Side-chain changes in a nanobody against a bacterial PD(D/E)XK endonuclease domain-containing protein

The starting design was a 116-residue nanobody, modelled against strands and adjoining loops of a bacterial PD(D/E)XK endonuclease domain-containing protein. All structures and binding effects described here came from computation, not measurement.

Target sequence: MDHHTKTEGDLGVLKAQVDLYTKGYMILLPHTEHAPFDLVIYKNGVFKRVQVKYREVSSKEILEIRFRSVYSNTKGIVSTDVNKDEIDVYCVYCPNTDECYYFNPKKLHNKSLNLRVEIPKNNQLAHIKYASDYREVP

Starting nanobody: QLQLVESGGGLVQAGGSMRLSCAASGSISKNAMGWHRQAPGKQRELVAAILGGFIYYDDSVKGRFTISRDNTKNTVYLQMNSLKVEDTAVYYCARSDTKTGRFAYWGQGTQVTVSS

Predicted starting complex, target first:
């Protein structure tokens, strides 16, 4: 496994914890290591299971949010879906913006979502989805 | 019908130990389970919670209390060590609803009294 991939994943989880803590969530700490999610958060009587991903912006200022995991093994490229039944929140940390974005996996119909990470200065924006609209836990 | 039955409360001297149990009438493996307490004149507060291998402790009990569960017995435990007078309260077991994630099921509570 790529050293950068593990380091990036760990950083994403740490950044999510900071962001969620500042938003008033209690963070449940891992007691055992295996789970289909990275974090559990609690606020106002409600628990949510959170999966965290690390994603960089493409050369076009687009943050592509994939709802499938992609990795390589000895047989080639493998792609697996996010387990929508075992998580409540899908979180993406973007190092380019240093922000976390949050999605309800049960409301995602496509395999991916493209978000613009910067608001253009003109009005050619009617069909564009912005990362800034996904800053709150759903 | 989901039922939660607490046991193990009572009177104990400061510095002592006590173990609370909470037996559930059905599977708890996918639920958040928690212990809350309410001291006289105070609001009910979350003391400890457990979900899928993740655990929370209130700062006032860290290092002294341990939450655990036995999914084969559908039972959640709270081991309380080094008890203090300020731990005196009614302790409630709670279970989340898996669809909403909200604590929705509560036991009747068990009294823990810590004497000096």
């Amino acid at each position: 496994m790529d050293h950068h991939t593990k380091t990036e994943g760990d950083l994403g989880v740490l950044k999510a914890q900071v962001d969620l803590y500042t938003k008033g969530y209690m963070i449940l700490l891992p007691h055992t290591e295996h789970a289909p999610f990275d974090l559990v958060i609690y606020k106002n009587g409600v628990f949510k299971r959170v999966q965290v991903k690390y994603r960089e912006v493409s050369s076009k200022e687009i943050l592509e949010i994939r709802f499938r995991s992609v990795y390589s093994n000895t047989k080639g490229i493998v792609s697996t879906d996010v387990n929508k039944d075992e998580i409540d929140v899908y979180c993406v940390y973007c190092p380019n913006t240093d922000e976390c974005y949050y999605f309800n996996p049960k409301k995602l119909h496509n395999k991916s979502l493209n978000l613009r990470v910067e608001i253009p200065k003109n009005n050619q924006l009617a069909h564009i989805k912005y990362a800034s609209d996904y800053r709150e836990v759903p | 019908q989901l039922q939660l039955v607490e046991s193990g409360g009572g009177l104990v001297q400061a510095g002592g130990s006590m173990r609370l149990s909470c037996a559930a009438s059905g599977s708890i493996s996918k639920n958040a389970m928690g212990w809350h307490r309410q001291a006289p004149g105070k609001q009910r507060e979350l003391v400890a919670a457990i979900l899928g291998g993740f655990i929370y402790y209130d700062d006032s009990v860290k290092g002294r209390f341990t939450i655990s569960r036995d999914n084969t017995k559908n039972t959640v435990y709270l081991q309380m060590n080094s008890l203090k007078v300020e731990d005196t309260a009614v302790y409630y077991c709670a279970r989340s609803d898996t669809k909403t994630g909200r604590f929705a099921y509560w036991g009747q509570g068990t009294q823990v009294t810590v004497s000096s």

Residues are numbered sequentially along each chain, not by an antibody scheme. In the binder's CDR2, Phe54 lay among target Leu28, Leu29, Pro30, Ala35, Phe37, Asp38, Leu39 and Val40. Its neighbours made backbone hydrogen bonds, Gly53 with target His31 and Thr32, and Ile55 with target Leu29. Binder Leu51 touched target Val40 and Arg49, while binder Tyr56 covered target Met26 and Leu28.

In CDR3, Gly101 and Phe103 paired their backbones with target Phe47 and Gly45, respectively. Binder Ala32 and Ala49 also met target Phe47, and framework Leu46 rested against target Tyr42. Each mutant was built from, and compared with, the best design so far, called the incumbent.

Gly52Thr was predicted to be strongly detrimental to binding, relative to the incumbent. This CDR2 glycine had no steady contact with the target, yet with threonine the nanobody could not be placed reliably. Lost contacts cannot explain that; the loop may have needed the space or the backbone angles that glycine allows.

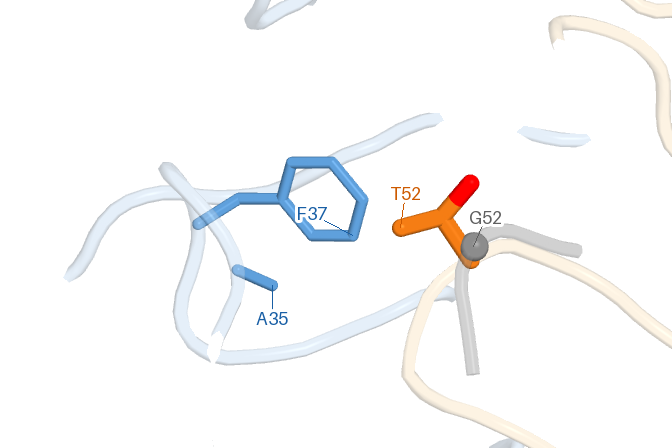
Gly52Thr laid onto the incumbent's pose near target Ala35 and Phe37, with the old residue gray, the new one orange and target residues blue. Only one of the repeated predictions is pictured each time, with dashes for its possible hydrogen bonds; a bond that most other predictions lack is treated as absent in the text.

In silico, Phe54Asp lowered affinity sharply. The phenyl ring had filled a largely nonpolar site around target Leu28, Phe37 and Val40, and the mutant had no dependable binding position. Aspartate is short and charged, so it probably both left space empty and resisted burial away from water.

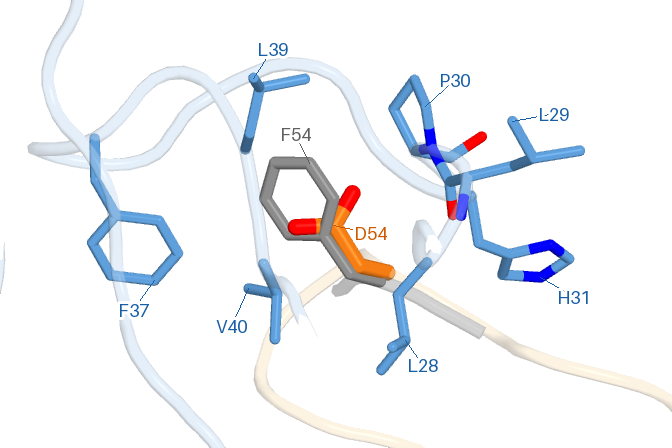
Phe54Asp laid onto the incumbent's pose, among target Leu28, Pro30, Phe37 and Val40.

Ile55Leu appeared inconsequential for predicted binding, and isoleucine stayed. Leucine kept both the backbone hydrogen bond to target Leu29 and the contact with His31. Either aliphatic isomer seemed able to serve at this CDR2 position.

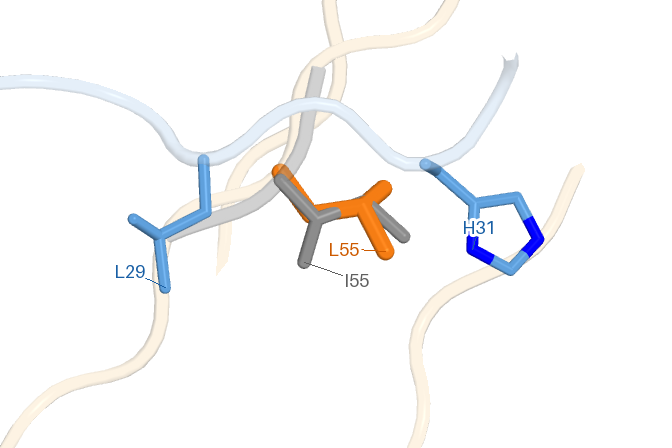
Ile55Leu beside target Leu29 and His31.

Gly53Tyr was likely, by computation, to be detrimental to binding. The glycine had hydrogen-bonded to the backbone of target His31 and Thr32, whereas the mutant gave no trustworthy complex. Where two backbones approach so closely, there may be too little room for an aromatic ring.

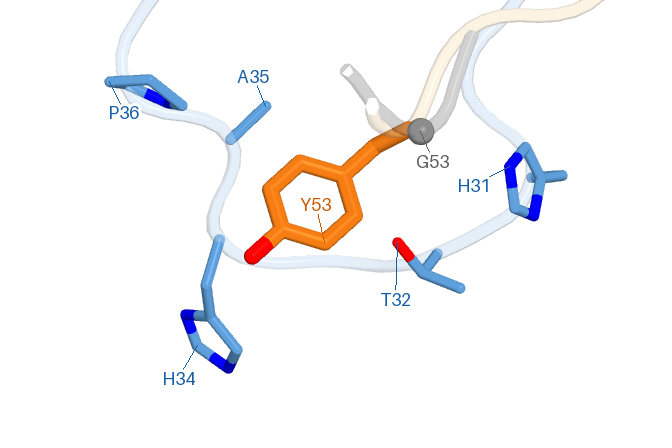
Gly53Tyr with target His31, Thr32, His34, Ala35 and Pro36.

In the calculations, Arg102Tyr greatly reduced affinity. This CDR3 arginine had lain against target Val46 and hydrogen-bonded to the backbone of Asn44; with tyrosine, the nanobody's placement became uncertain. A rigid ring perhaps could not follow this turn of the target as a long, flexible side chain could.

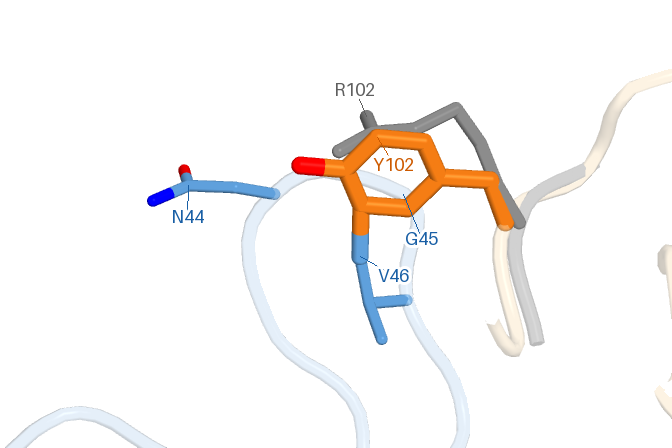
Arg102Tyr near target Asn44, Gly45 and Val46.

Phe54Val appeared detrimental to modelled binding. No reliable arrangement replaced the ring's broad contact with target Leu28, Pro30, Phe37 and their neighbours. Valine is nonpolar but short, which suggested that the site needed reach as well as hydrophobicity.

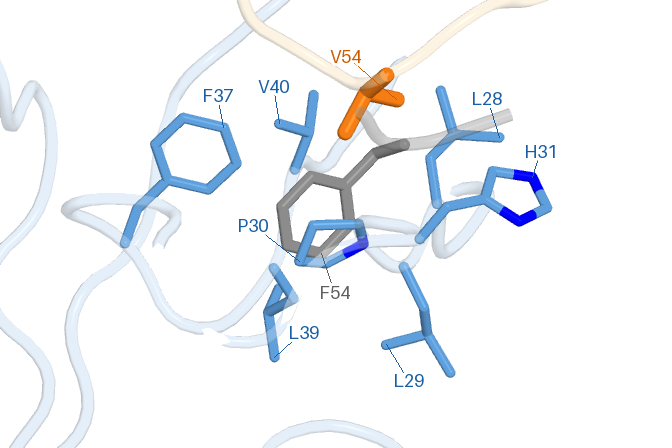
Phe54Val among target Leu28, Pro30, Phe37 and Val40.

Phe54Ser was expected to bind less well than the incumbent. The complex was again too uncertain for new contacts to be read. A small hydroxyl-bearing side chain presumably offered little to the target leucines and valine that had surrounded the ring.

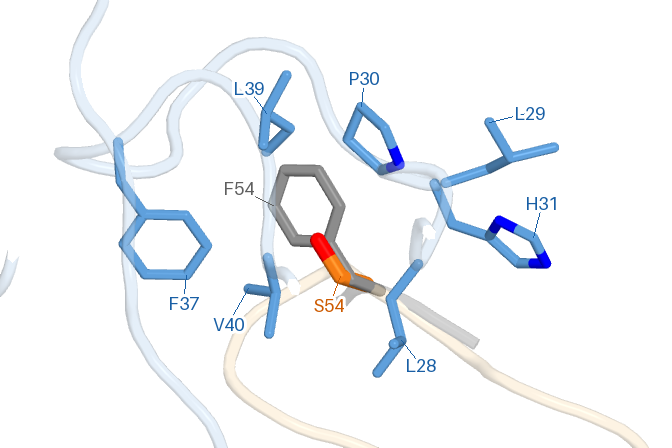
Phe54Ser with target Leu28, Leu29, Leu39 and Val40.

In silico, Gly101Phe raised affinity, and this mutant became the incumbent. Glycine had supplied only a backbone hydrogen bond to target Phe47. Phenylalanine kept it and added side-chain contact with target Phe47 and Arg49, both of which offer flat surfaces suited to a ring. The added packing apparently outweighed the loss of the hydrogen bond from binder Arg102 to target Asn44.

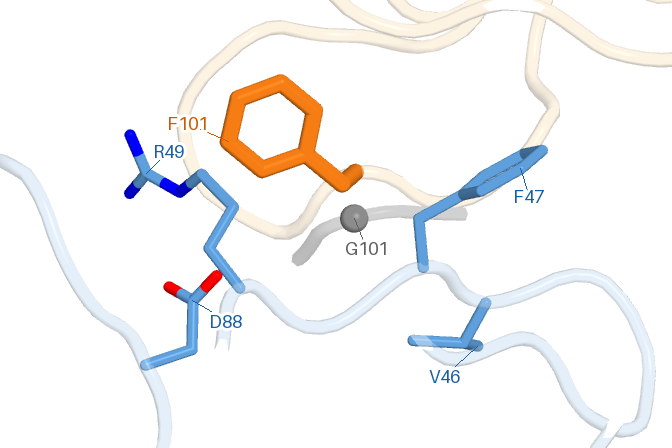
Gly101Phe near target Val46, Phe47, Arg49 and Asp88.

Ile55Phe appeared harmful to predicted binding. The backbone bond to target Leu29 and the contact with His31 both persisted, so the contacts did not explain the decline. Since leucine had been tolerated, the ring's bulk or shape may have been responsible.

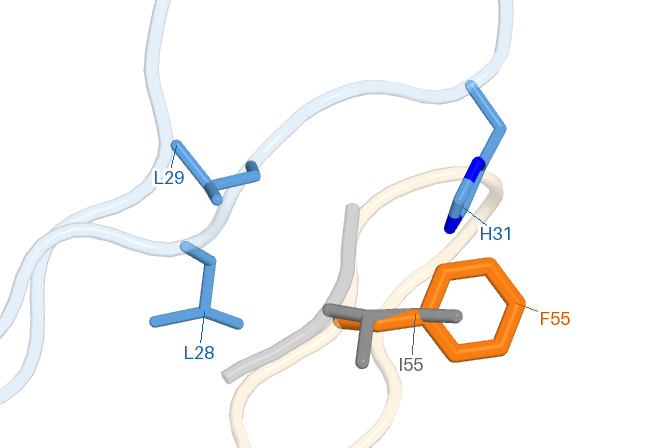
Ile55Phe beside target Leu28, Leu29 and His31.

Phe103Tyr was predicted to be severely detrimental relative to the incumbent. The CDR3 phenylalanine had nestled against target Tyr42 and Phe47 while its backbone bonded to Gly45, but the mutant found no convincing fit. Tyrosine adds only a hydroxyl, which might have been crowded or buried without a hydrogen-bond partner.

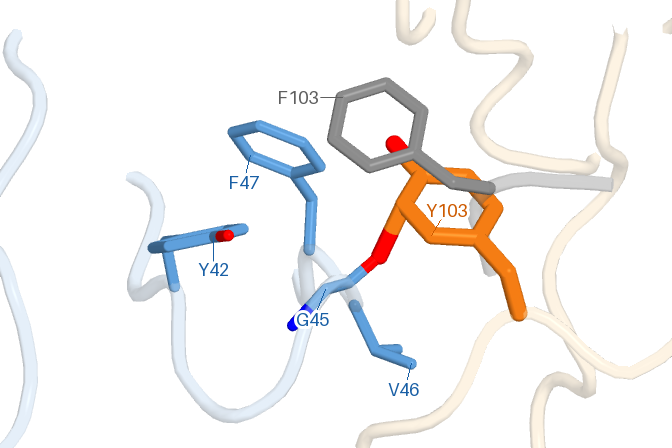
Phe103Tyr with target Tyr42, Gly45, Val46 and Phe47.

By computation, Ile55Pro cut affinity steeply. Isoleucine had touched target His31 and paired with the backbone of Leu29, and with proline no dependable complex emerged. Proline lacks an amide hydrogen and restricts the main chain, so it probably disrupted the pairing that leucine and phenylalanine had preserved.

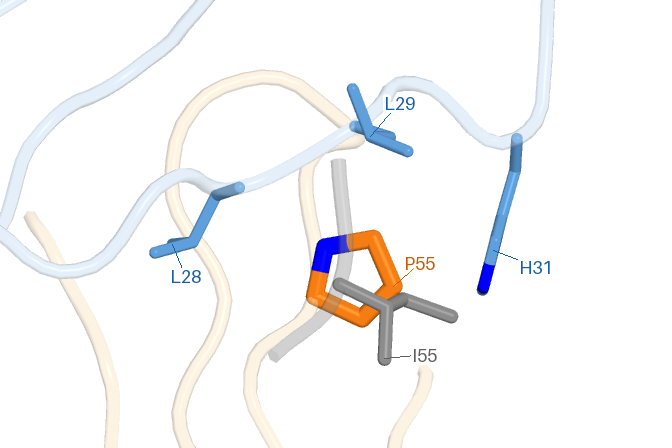
Ile55Pro near target Leu28, Leu29 and His31.

Leu51Phe appeared beneficial to modelled binding and was carried forward with Gly101Phe. In the incumbent, this CDR2 leucine had touched target Val40 and Phe47. Phenylalanine retained both and reached Arg49 as well. The larger ring plausibly covered more of the same strand surface that binder Phe101 engaged.

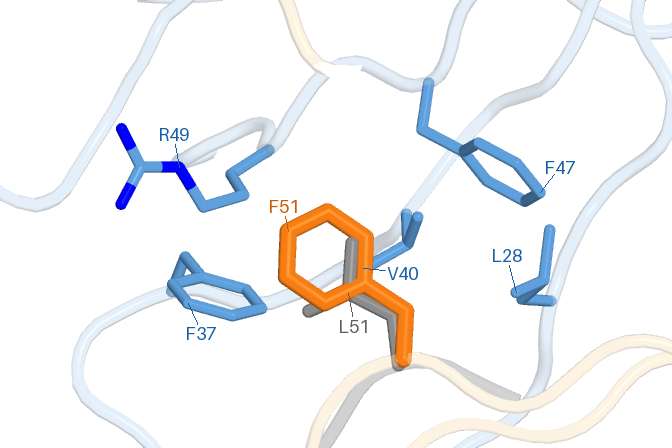
Leu51Phe with target Val40, Phe47 and Arg49.

Phe54Ala was likely, in the model, to be detrimental relative to the new incumbent. Alanine still touched target Leu28, Leu29, Phe37 and Val40, but lost Pro30, Ala35, Asp38 and Leu39. The nanobody stayed in place, though a methyl group presumably left much of the site unfilled.

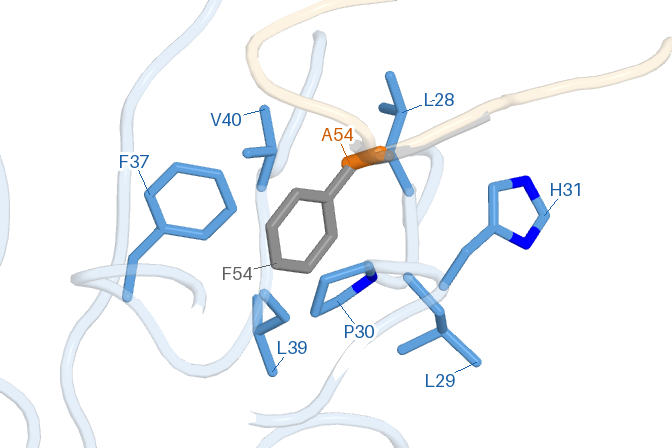
Phe54Ala among target Leu28, Leu29, Phe37 and Val40.

In silico, Phe103Leu increased affinity, and the change joined the incumbent. Leucine kept the contacts with target Tyr42 and Phe47 and the backbone bond to Gly45, and now also pressed against that glycine. Elsewhere, binder Leu46 gained contact with target Met26, and binder Tyr56 with target Ile27. A smaller nonpolar residue may have let the surfaces settle closer, a reading consistent with tyrosine's poor showing here.

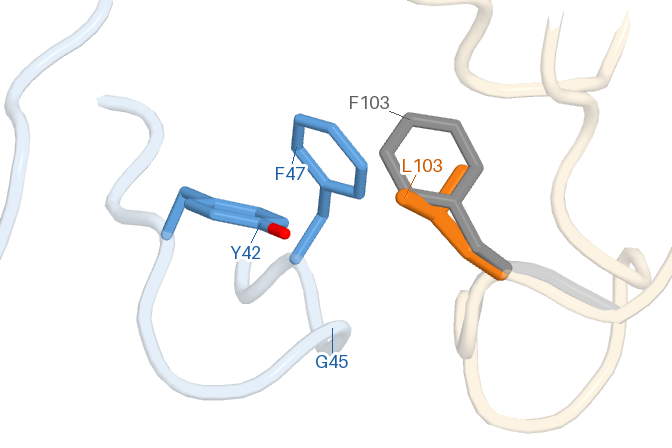
Phe103Leu beside target Tyr42, Gly45 and Phe47.

Phe54Ala, made again in this background, appeared detrimental to predicted binding. This time alanine retained target Pro30 along with Leu28, Leu29, Phe37 and Val40, but it missed the ring's contacts with Ala35, Asp38 and Leu39. The gain in CDR3 did not seem to make the ring dispensable.

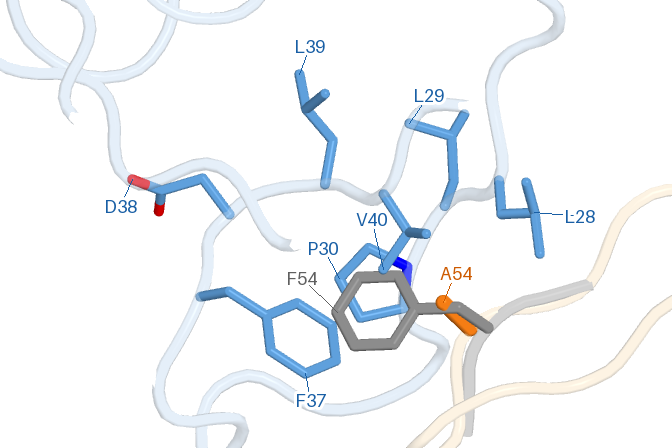
Phe54Ala with target Leu28, Pro30, Phe37, Asp38 and Val40.

Gly53Ala was predicted to be neutral for binding, so the incumbent kept glycine. The backbone hydrogen bond to target His31 survived, although binder Tyr56 lost its contact with target Ile27. The position apparently had room for a methyl group, whereas tyrosine had fared worse in the starting design.

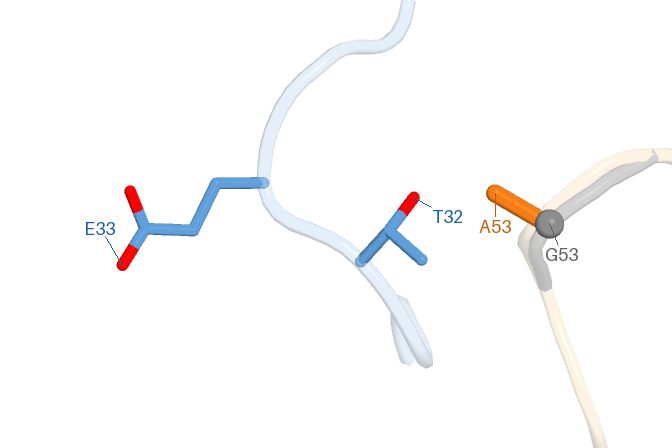
Gly53Ala near target Thr32 and Glu33.

In the calculations, Phe54Ser lowered affinity in this incumbent, as it had in the starting design. Of the ring's partners, serine reached only target Leu28 and Val40. This supported the inference that the site favored a large nonpolar occupant.

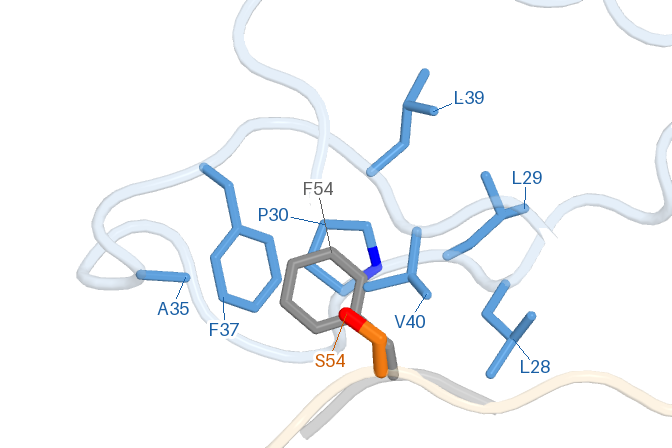
Phe54Ser among target Leu28, Ala35, Phe37 and Val40.

Tyr56Asn appeared detrimental to computed binding. Asparagine kept this CDR2 position's contacts with target Met26, Ile27 and Leu28, and even added a hydrogen bond to the backbone of Ile27. The contacts alone therefore did not account for the result. A broad ring may have shielded this nonpolar stretch better, and a new hydrogen bond often gains little because it replaces one to water.

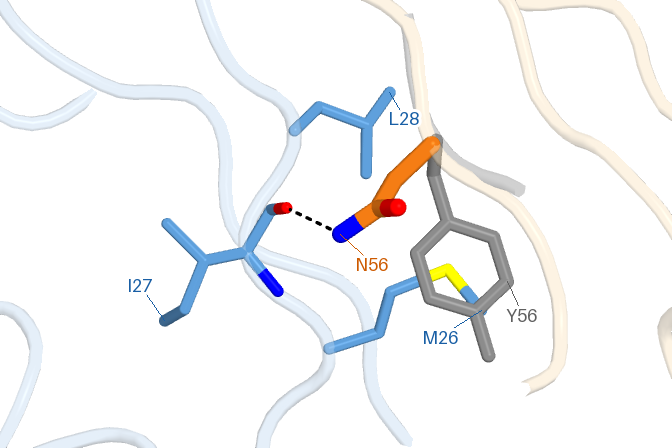
Tyr56Asn beside target Met26, Ile27 and Leu28.

The best design overall was Leu51Phe/Gly101Phe/Phe103Leu. Its predicted binding was far better than that of the start, and its interface was modelled with moderate confidence.

Final nanobody: QLQLVESGGGLVQAGGSMRLSCAASGSISKNAMGWHRQAPGKQRELVAAIFGGFIYYDDSVKGRFTISRDNTKNTVYLQMNSLKVEDTAVYYCARSDTKTFRLAYWGQGTQVTVSS

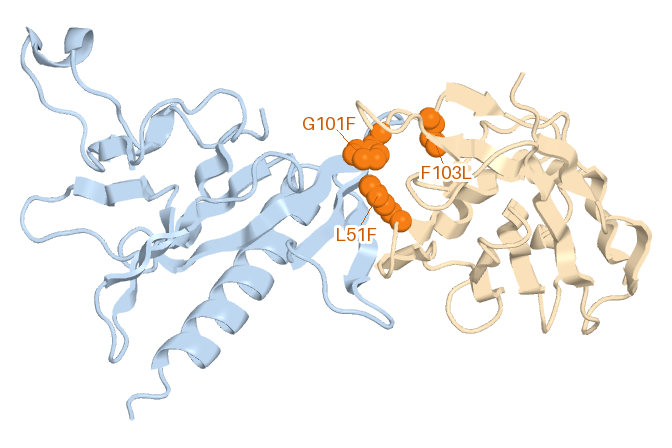
The whole final complex, with the target pale blue, the binder pale orange and the side chains changed by Leu51Phe/Gly101Phe/Phe103Leu as orange spheres.

Against this target, the predictions favored backbone pairing supported by well-sized nonpolar side chains. Binder positions 53 and 55 paired with target His31 and Leu29, and positions 101 and 103 with target Phe47 and Gly45. Phenylalanine was preferred at binder position 54, in the site around target Leu28, Phe37 and Val40, and at 51 and 101, over target Phe47 and Arg49. Tyrosine suited binder position 56, along target Met26 to Leu28. Larger was not always better, since leucine outdid both aromatics at 103, beside target Tyr42.

The predictions also favored glycine at binder position 52, glycine or alanine at 53, isoleucine or leucine at 55, and arginine over tyrosine at 102. They argued against shrinking Phe54, putting rings at 53 or 55, or trading Tyr56 for asparagine. The heaviest predicted penalties came from threonine at 52, aspartate at 54, proline at 55, and tyrosine at 102 or 103.